# Designing an antibody Fv against a TonB C-terminal domain

A tryptophan stands out near the start of a target helix, just past a stretch rich in serine and glycine. That helix and its neighbouring loops form the site on a TonB C-terminal domain-containing protein from Verrucomicrobiota.

Target sequence: MVPHRAAEAVKSSGSPRNPSGAGEANASSSGSPSSGPSWYYALIRDRLYAAWDQPLHLAAQNLVAKVQIFVAKDGRISKPVLLGSSGNEEFDRTALAAADQVETVGEARPSDVPETVTVTFRMVR

Starting Fv: VH: QITLKESGPTLVKPTQTLTLTCTFSGFSLSTYVLGISWIRQPPGKALEWLASISIFDFKEYNPSLKSRLTVTKDTSKNQVVLTMTNMDPVDTATYYCARLTKEGFDYWGQGTLVTVSS VL: DIQMTQSPSSLSTSVGDRVTITCRASQDISKYVAWYQQKPGKAPKLLIYDSSNLQSGVASRFSGSGSGTDFTFTISSLQPEDVATYFCQQGWDEPLTFGQGTKLEIK

This is the structural model for those sequences.
Amino acid sequence: MVPHRAAEAVKSSGSPRNPSGAGEANASSSGSPSSGPSWYYALIRDRLYAAWDQPLHLAAQNLVAKVQIFVAKDGRISKPVLLGSSGNEEFDRTALAAADQVETVGEARPSDVPETVTVTFRMVR
Amino acid sequence: QITLKESGPTLVKPTQTLTLTCTFSGFSLSTYVLGISWIRQPPGKALEWLASISIFDFKEYNPSLKSRLTVTKDTSKNQVVLTMTNMDPVDTATYYCARLTKEGFDYWGQGTLVTVSS
Amino acid sequence: DIQMTQSPSSLSTSVGDRVTITCRASQDISKYVAWYQQKPGKAPKLLIYDSSNLQSGVASRFSGSGSGTDFTFTISSLQPEDVATYFCQQGWDEPLTFGQGTKLEIK
Repeated sequence: MVPHRAAEAVKSSGSPRNPSGAGEANASSSGSPSSGPSWYYALIRDRLYAAWDQPLHLAAQNLVAKVQIFVAKDGRISKPVLLGSSGNEEFDRTALAAADQVETVGEARPSDVPETVTVTFRMVR
Repeated sequence: QITLKESGPTLVKPTQTLTLTCTFSGFSLSTYVLGISWIRQPPGKALEWLASISIFDFKEYNPSLKSRLTVTKDTSKNQVVLTMTNMDPVDTATYYCARLTKEGFDYWGQGTLVTVSS
Repeated sequence: DIQMTQSPSSLSTSVGDRVTITCRASQDISKYVAWYQQKPGKAPKLLIYDSSNLQSGVASRFSGSGSGTDFTFTISSLQPEDVATYFCQQGWDEPLTFGQGTKLEIK
């Protein structure tokens, strides 16, 4: 199992950030610990990261949004809700849109992963 | 046939940058093959996880070494590259690449010993 | 970081004996421990995942158990080819961490 920082799904002692050379941002977690194996939360993060149309013009503002999703037993994702606003409406909208676009994790939810998962959206310059 | 193989220099001097390449075949990254990781083992010591890169290019690093590490991939070549800056004799180790699945690290390269000395 | 502490650090026993190695995590990691076998000069080989699941192609004499913080790896009847170092590894949180290993030898 690879350690990872799925959104809230990262069982974290903090949230180290690594700027990417492409100006990309990670949908990474610096939030609350979660129950469950690191590989599943990594997959959630990867799926949401791939779908996130990152508002690169906002990258310097260090904005953070938290989105809650529901993950069904078969891995289907639904019901994205903004739990923590970044303070910027456009940033929040892109985060919610990413969560809404992703229909499935692609793997069944392990029994010890809760059906509600919090995802932190943050860009790294 | 699933294989991974590490390549790169076997001797580097202190302060130099190490670049290692993992070339893999027999599989593709997917939701089952979650990523490729770099793991090292100093002689006679425990394994230490260094970095991972996923199918969607998400990268994770051991926090204690993060400032010195970069991992990238080239999917057209089935390669993952690790760069580690400012090498020191304590970094002497066998460096492995391994594929990660939900079961764990199920396939490993043979490893390459990198010696850091003057 | 989650520390994985193995016991014993080395073990010498006879062919046919039952071997038990333990691993303790510094925090609750549920069932997410893997066990590896490493022979001298070789890469580790995955034997057990999720505490008790036998990896495909691994002999049935190997088994694992435990959840939470305490985990056990067992070889039911030691064979000569089982001489190796055995490692536990937690899959709960990054950085992934490994036990220091248990060196197993035959008397």

All structures and binding effects here are predicted by computation, and none is measured. Binder residues carry H: for the heavy chain or L: for the light chain, and target residues have no prefix. Numbering is sequential along each chain. Each mutant is compared with its parent, the best design so far, and a replacement is carried forward only where stated.

## Heavy and light loops around the helix

H:Phe58Asp, in CDR-H2, scores about level with the parent. The phenylalanine rests against Asn26 and Arg45. In a shifted pose, aspartate forms a salt bridge with Arg45 but also lies near Asp46, so attraction and repulsion may cancel.

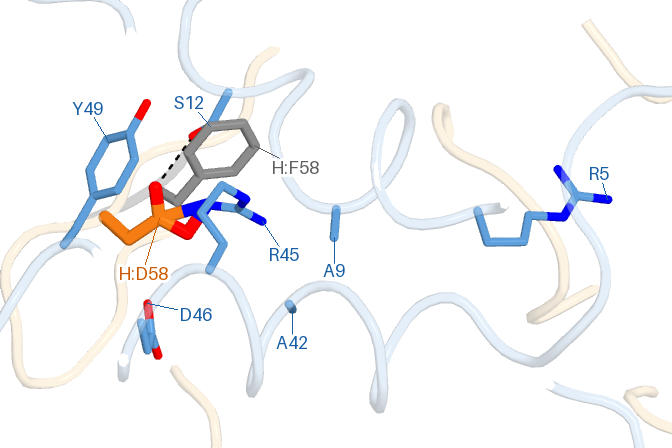
H:Phe58Asp near Arg45, Asp46 and Tyr49, with the old side chain gray, the new one orange and target residues blue. Each close-up shows one of several predicted models, with close polar atoms joined by dashes; the text counts only contacts that most of the models share.

L:Asp50Arg, in CDR-L2, is a predicted loss. The aspartate only grazes Met1, and the mutant cannot be placed reliably, so contacts do not explain the cost of this charge reversal.

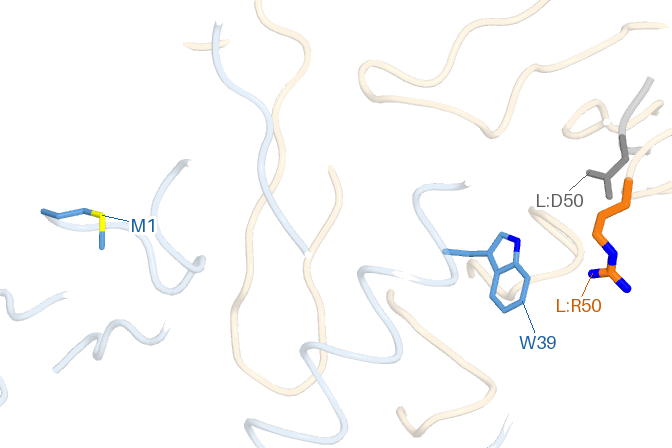
L:Asp50Arg with Met1 and Trp39.

H:Lys102Ser, in CDR-H3, makes little difference. Lysine lies against Trp39 and pairs with Glu107, whereas serine contacts Trp39 and Arg5. The Fv adopts a different pose, which may offset the missing salt bridge.

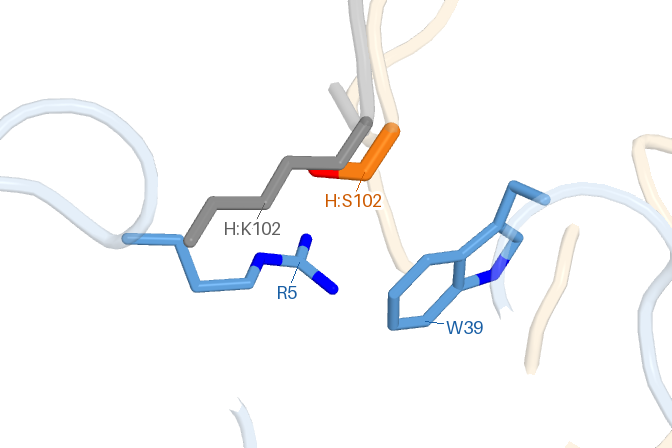
H:Lys102Ser with Arg5 and Trp39, the old binder overlaid on the new pose.

## The light chain at the start of the helix

L:Tyr32Ala, in CDR-L1, scores below the parent. The tyrosine touches Met1, Gly36 and Pro37 and hydrogen-bonds to Asp112. The mutant has no dependable pose, plausibly because a methyl group supplies neither the ring's surface nor its hydroxyl.

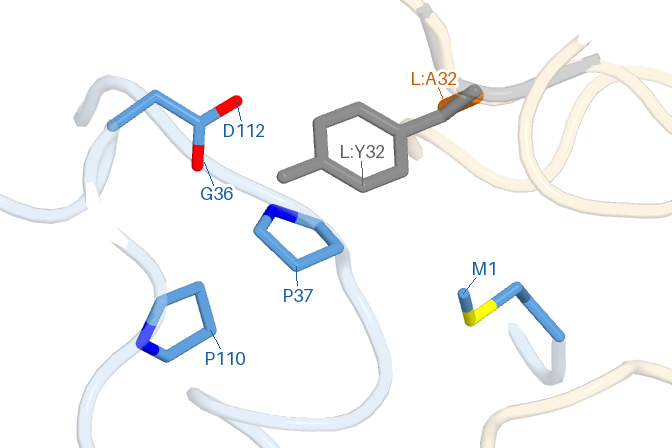
L:Tyr32Ala overlaid on the parent's pose, with Gly36, Pro37 and Asp112.

L:Tyr32Asn also gives a predicted loss. Asparagine keeps only the Pro37 contact and is probably too short to reach Asp112. As the pose shifts, H:Lys102 settles against Glu107 and H:Ser54 loses its hydrogen bond to Asp46.

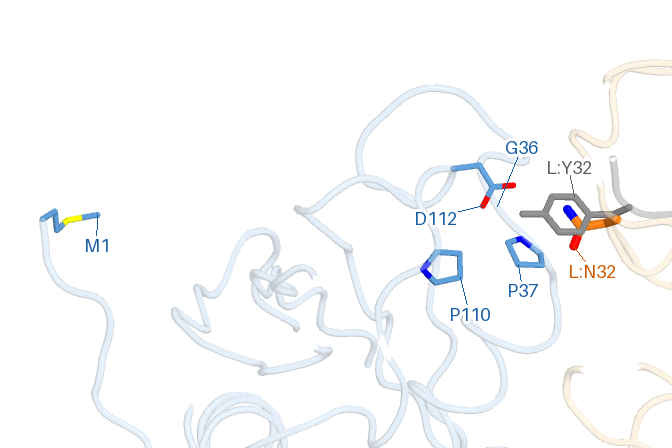
L:Tyr32Asn beside Gly36, Pro37 and Asp112.

L:Trp92His, in CDR-L3, roughly ties with the parent. Tryptophan lies over Ser35 and Gly36, while histidine hydrogen-bonds to the Ser34 backbone and makes a main-chain bond with Ser38. These polar contacts seem to make up for the smaller ring.

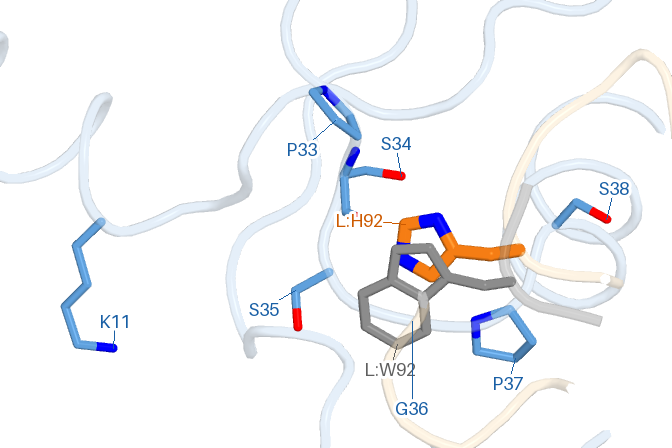
L:Trp92His along Ser34, Ser35, Gly36 and Ser38.

With L:Trp92Leu, the design scores below the parent. No reliable pose emerges, though a branched side chain may fit the exposed backbone of Ser35 and Gly36 less well than a flat ring.

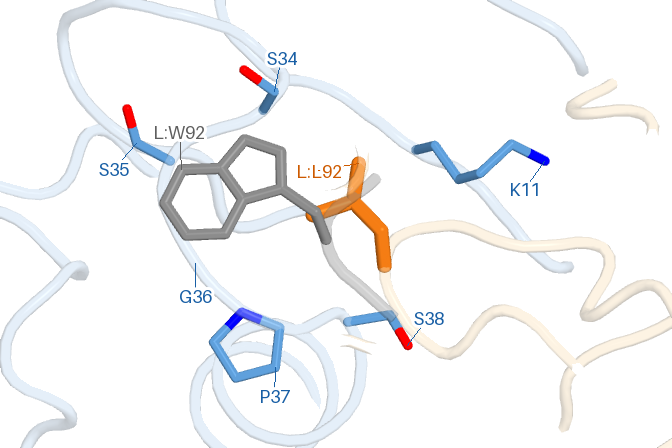
L:Trp92Leu beside Ser35, Gly36 and Pro37.

L:Leu96Met brings a predicted loss. This CDR-L3 leucine sits against Pro3. Methionine is also hydrophobic but more flexible, and with the mutant's placement uncertain, the cause remains open.

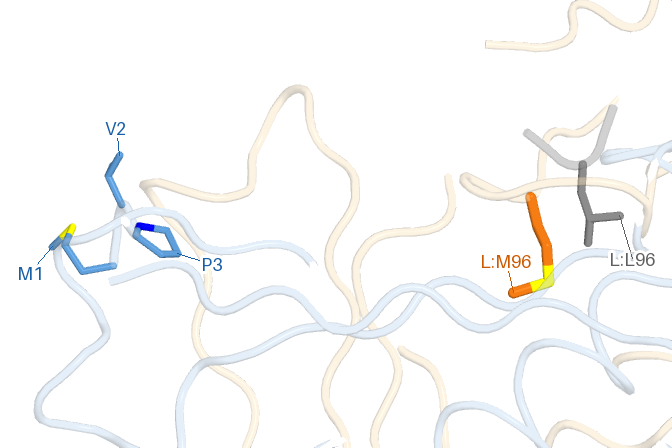
L:Leu96Met with Met1, Val2 and Pro3.

L:Gly91Gln scores above the parent and is carried forward. Glycine hydrogen-bonds to Ser38 through its backbone, whereas glutamine only brushes Pro37, Ser38 and Trp39. The shifted pose brings H:Lys102 against Glu107 and L:Trp92 against Pro37. It gives up the H:Thr31 contact with Leu43, the H:Ser54 bond to Asp46 and the H:Glu60 salt bridge with Arg45. These mixed changes offer no clear reason for the gain.

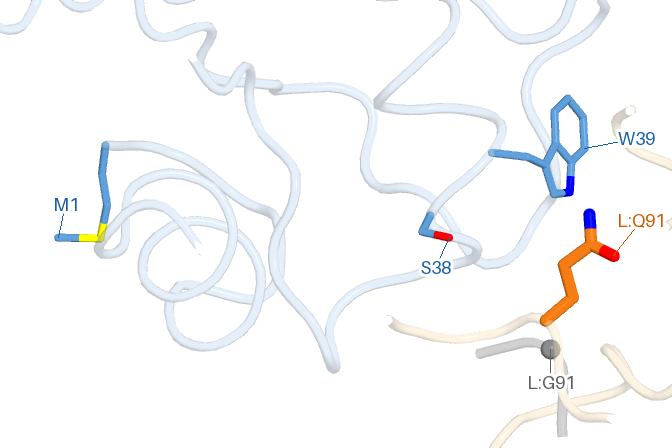
L:Gly91Gln near Ser38 and Trp39.

## Positions around Arg17 and Ser38

Together, H:Glu60Asp and L:Tyr32Gly give a predicted loss. In CDR-H2, glutamate has only marginal contact with Arg45, and aspartate is similarly loose against Arg17 and Arg45. Glycine at L:32 forfeits the contacts with Pro37 and Asp112, although H:Thr31 regains Leu43. The earlier L:32 mutants point to the missing tyrosine as the likelier cause, but this pair cannot prove it.

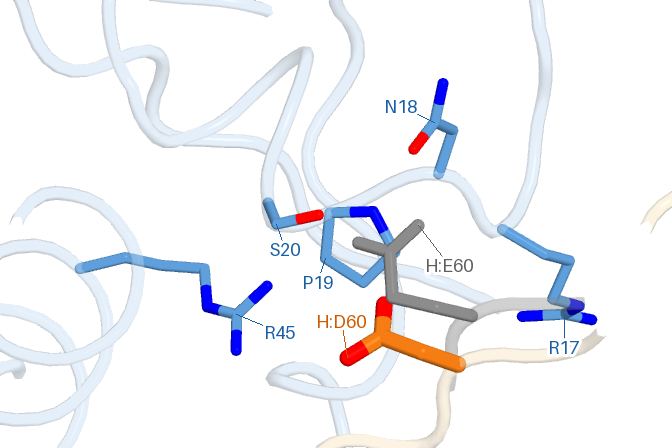
H:Glu60Asp with Arg17 and Arg45.

L:Asp93Tyr leaves the prediction essentially unchanged. A salt bridge from CDR-L3 to Arg17 gives way to a faint contact with Ser38, suggesting that this charge pair is dispensable.

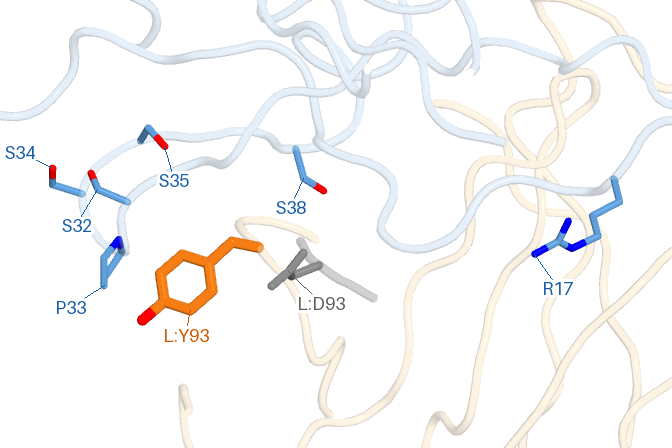
L:Asp93Tyr near Arg17 and Ser38.

The double mutant L:Gln91Gly with L:Glu94Pro scores below the parent. Glycine recovers its backbone bonding to Ser38, and proline presses on Ser38 where glutamate only skimmed it and Arg17. H:Thr31 returns to Leu43, but H:Lys102 loses its packing against Glu107 and L:Trp92 leaves Pro37. Undoing the earlier gain may be responsible, though proline's rigidity or the lost charge could contribute.

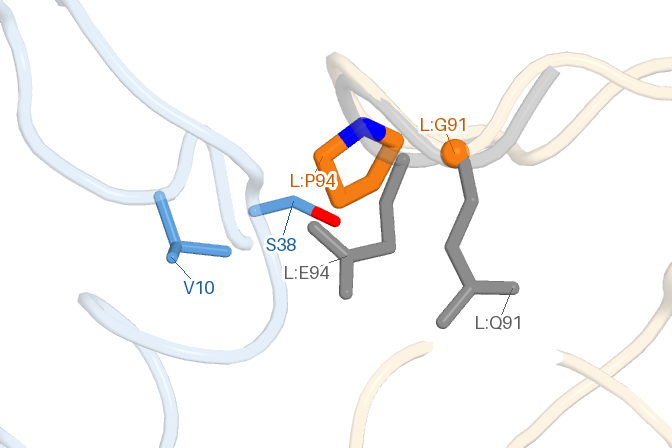
L:Gln91Gly and L:Glu94Pro with Val10 and Ser38, the old binder overlaid on the new pose.

## Along the helix, from Asp46 back to Gly36

H:Ser54Ala produces a large predicted gain and becomes the new parent. Serine hardly engages Arg45 or Asp46, whereas alanine sits snugly against Asp46 and the neighbouring H:Ile55 backbone now hydrogen-bonds to that aspartate. H:Thr31 trades Arg47 for Leu43 and bonds to Glu107, while the packing of H:Lys102 against Glu107 and of L:Trp92 against Pro37 is lost. A poorly paired hydroxyl is costly to bury, so removing it may let the CDR-H2 backbone close in on the carboxylate.

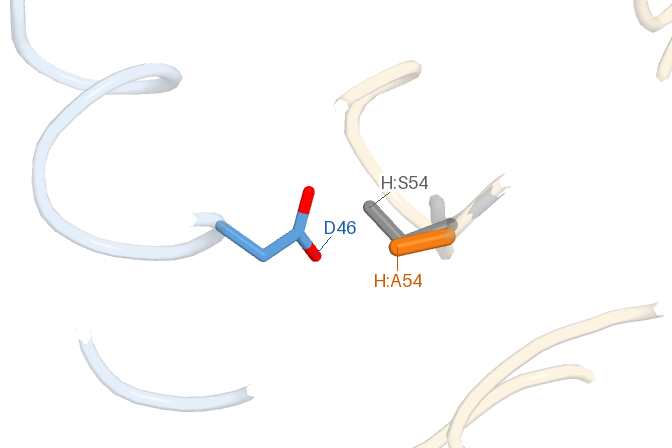
H:Ser54Ala with Asp46, the old binder overlaid on the new pose.

L:Trp92Phe scores on a par with the parent. Phenylalanine still covers Ser35 and Gly36 and keeps the main-chain bond with Ser38, consistent with a smaller ring being enough. A backbone bond to Lys11 disappears, L:Tyr32 reaches Gly36, and H:Thr31 leaves Leu43.

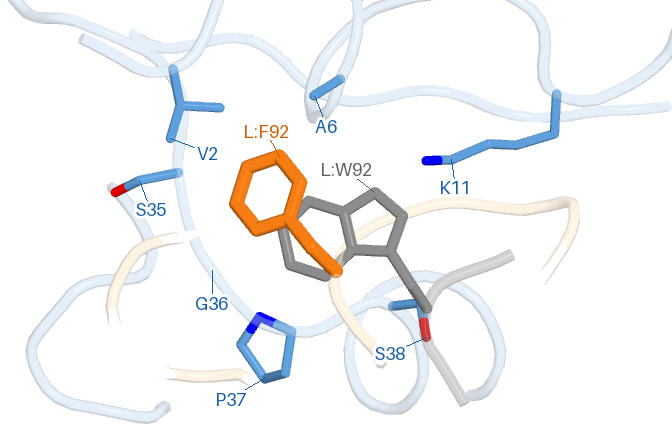
L:Trp92Phe near Lys11, Ser35, Gly36 and Ser38.

Combining H:Leu34Tyr with H:Asp57Ser yields a predicted gain, and both are kept. In CDR-H1, leucine contacts Trp39 and Leu43, while tyrosine contacts Trp39 and Ala42. H:57 remains at the fringe of Asp46 but sheds its negative charge. Elsewhere, H:Phe56 meets Arg47, H:Lys102 closes against Glu107, and L:Ser30 loses its hydrogen bond to Asp112. Aromatic packing on Trp39 and reduced repulsion near Asp46 are both plausible causes, and neither replacement is tested alone.

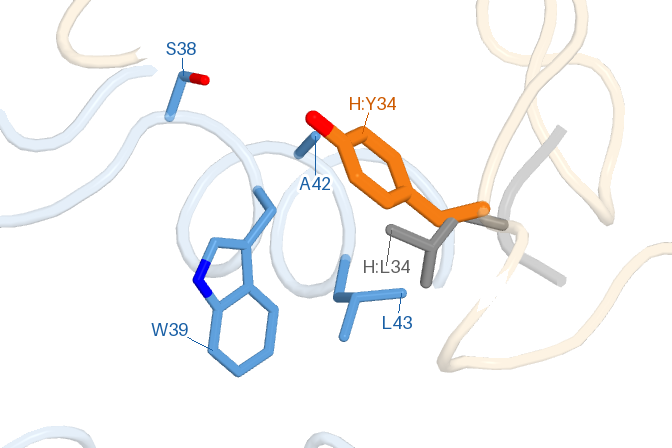
H:Leu34Tyr beside Trp39, Ala42 and Leu43.

H:Phe56Met with L:Asp93Lys comes out about even. Methionine preserves the ring's contacts with Asp46, Arg47 and Ala50, as well as the backbone bond to Asp46, so hydrophobic bulk may suffice here. At L:93, aspartate grazes Ser38, and lysine adds only slight contact with Ser32 and Pro33. New hydrogen bonds from H:Thr70 and the H:Leu69 backbone to Arg125 bring no net benefit.

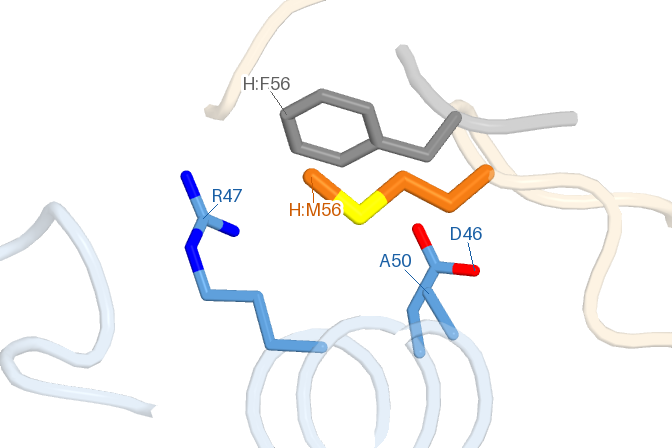
H:Phe56Met with Asp46, Arg47 and Ala50.

For L:Trp92Tyr, the prediction is neither a clear gain nor a clear loss. Tyrosine keeps Gly36 and the main-chain bond with Ser38 while exchanging Ser35 for Pro3, and L:Tyr32 also meets Gly36. Again, one aromatic ring appears able to stand in for another.

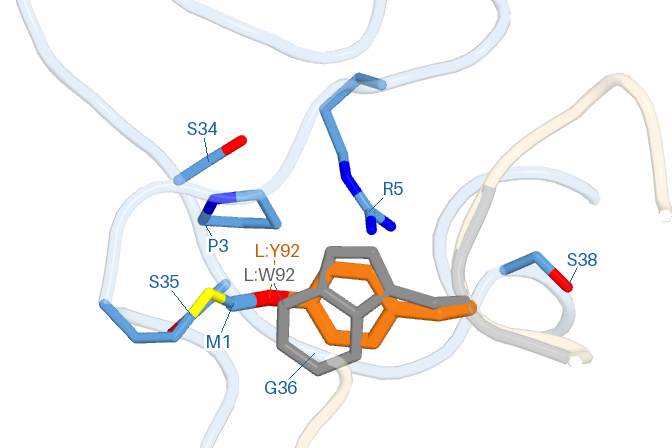
L:Trp92Tyr near Pro3, Gly36 and Ser38, the old binder overlaid on the new pose.

## The whole interface

The best design carries H:Leu34Tyr, H:Ser54Ala, H:Asp57Ser and L:Gly91Gln. It scores far above the starting Fv, and its interface is predicted with confidence.

Final Fv: VH: QITLKESGPTLVKPTQTLTLTCTFSGFSLSTYVYGISWIRQPPGKALEWLASIAIFSFKEYNPSLKSRLTVTKDTSKNQVVLTMTNMDPVDTATYYCARLTKEGFDYWGQGTLVTVSS VL: DIQMTQSPSSLSTSVGDRVTITCRASQDISKYVAWYQQKPGKAPKLLIYDSSNLQSGVASRFSGSGSGTDFTFTISSLQPEDVATYFCQQQWDEPLTFGQGTKLEIK

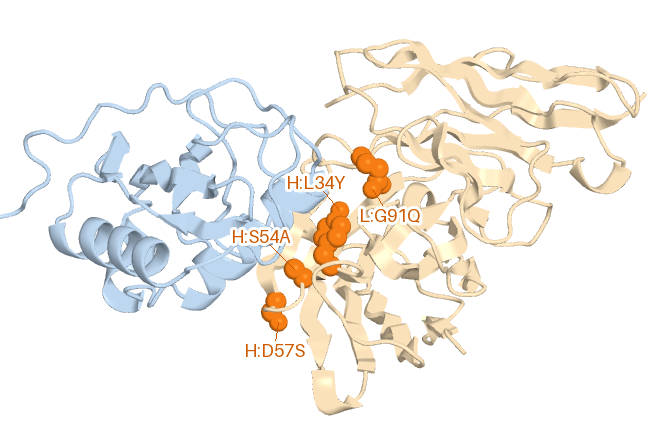
The final complex, with the target pale blue, the binder pale orange and side chains that differ from the start as orange spheres.

On the heavy side, the predictions favor a CDR-H2 that fits closely around Asp46. That means alanine rather than serine at H:54, with the backbones of H:Ile55, H:Phe56 and H:Phe58 supplying hydrogen bonds. Tyrosine at H:34, against Trp39, and neutral serine at H:57 are favored as a pair. Salt bridges surround this core, joining H:Lys59 to Glu24, H:Lys102 to Glu107, and both H:Glu60 and L:Glu94 to Arg45. Not every charge pair appears essential, since serine is tolerated at H:102 in the starting design.

On the light side, the predictions favor tyrosine at L:32 to span Pro37 and Asp112, an aromatic ring at L:92 near Gly36, and glutamine at L:91, whose backbone bonds to Ser38 in the final model. H:56, H:58 and L:93 show some room for variation. The choices to avoid, by these predictions, are small residues at L:32, leucine at L:92, arginine at L:50, methionine at L:96, and glycine at L:91 combined with proline at L:94.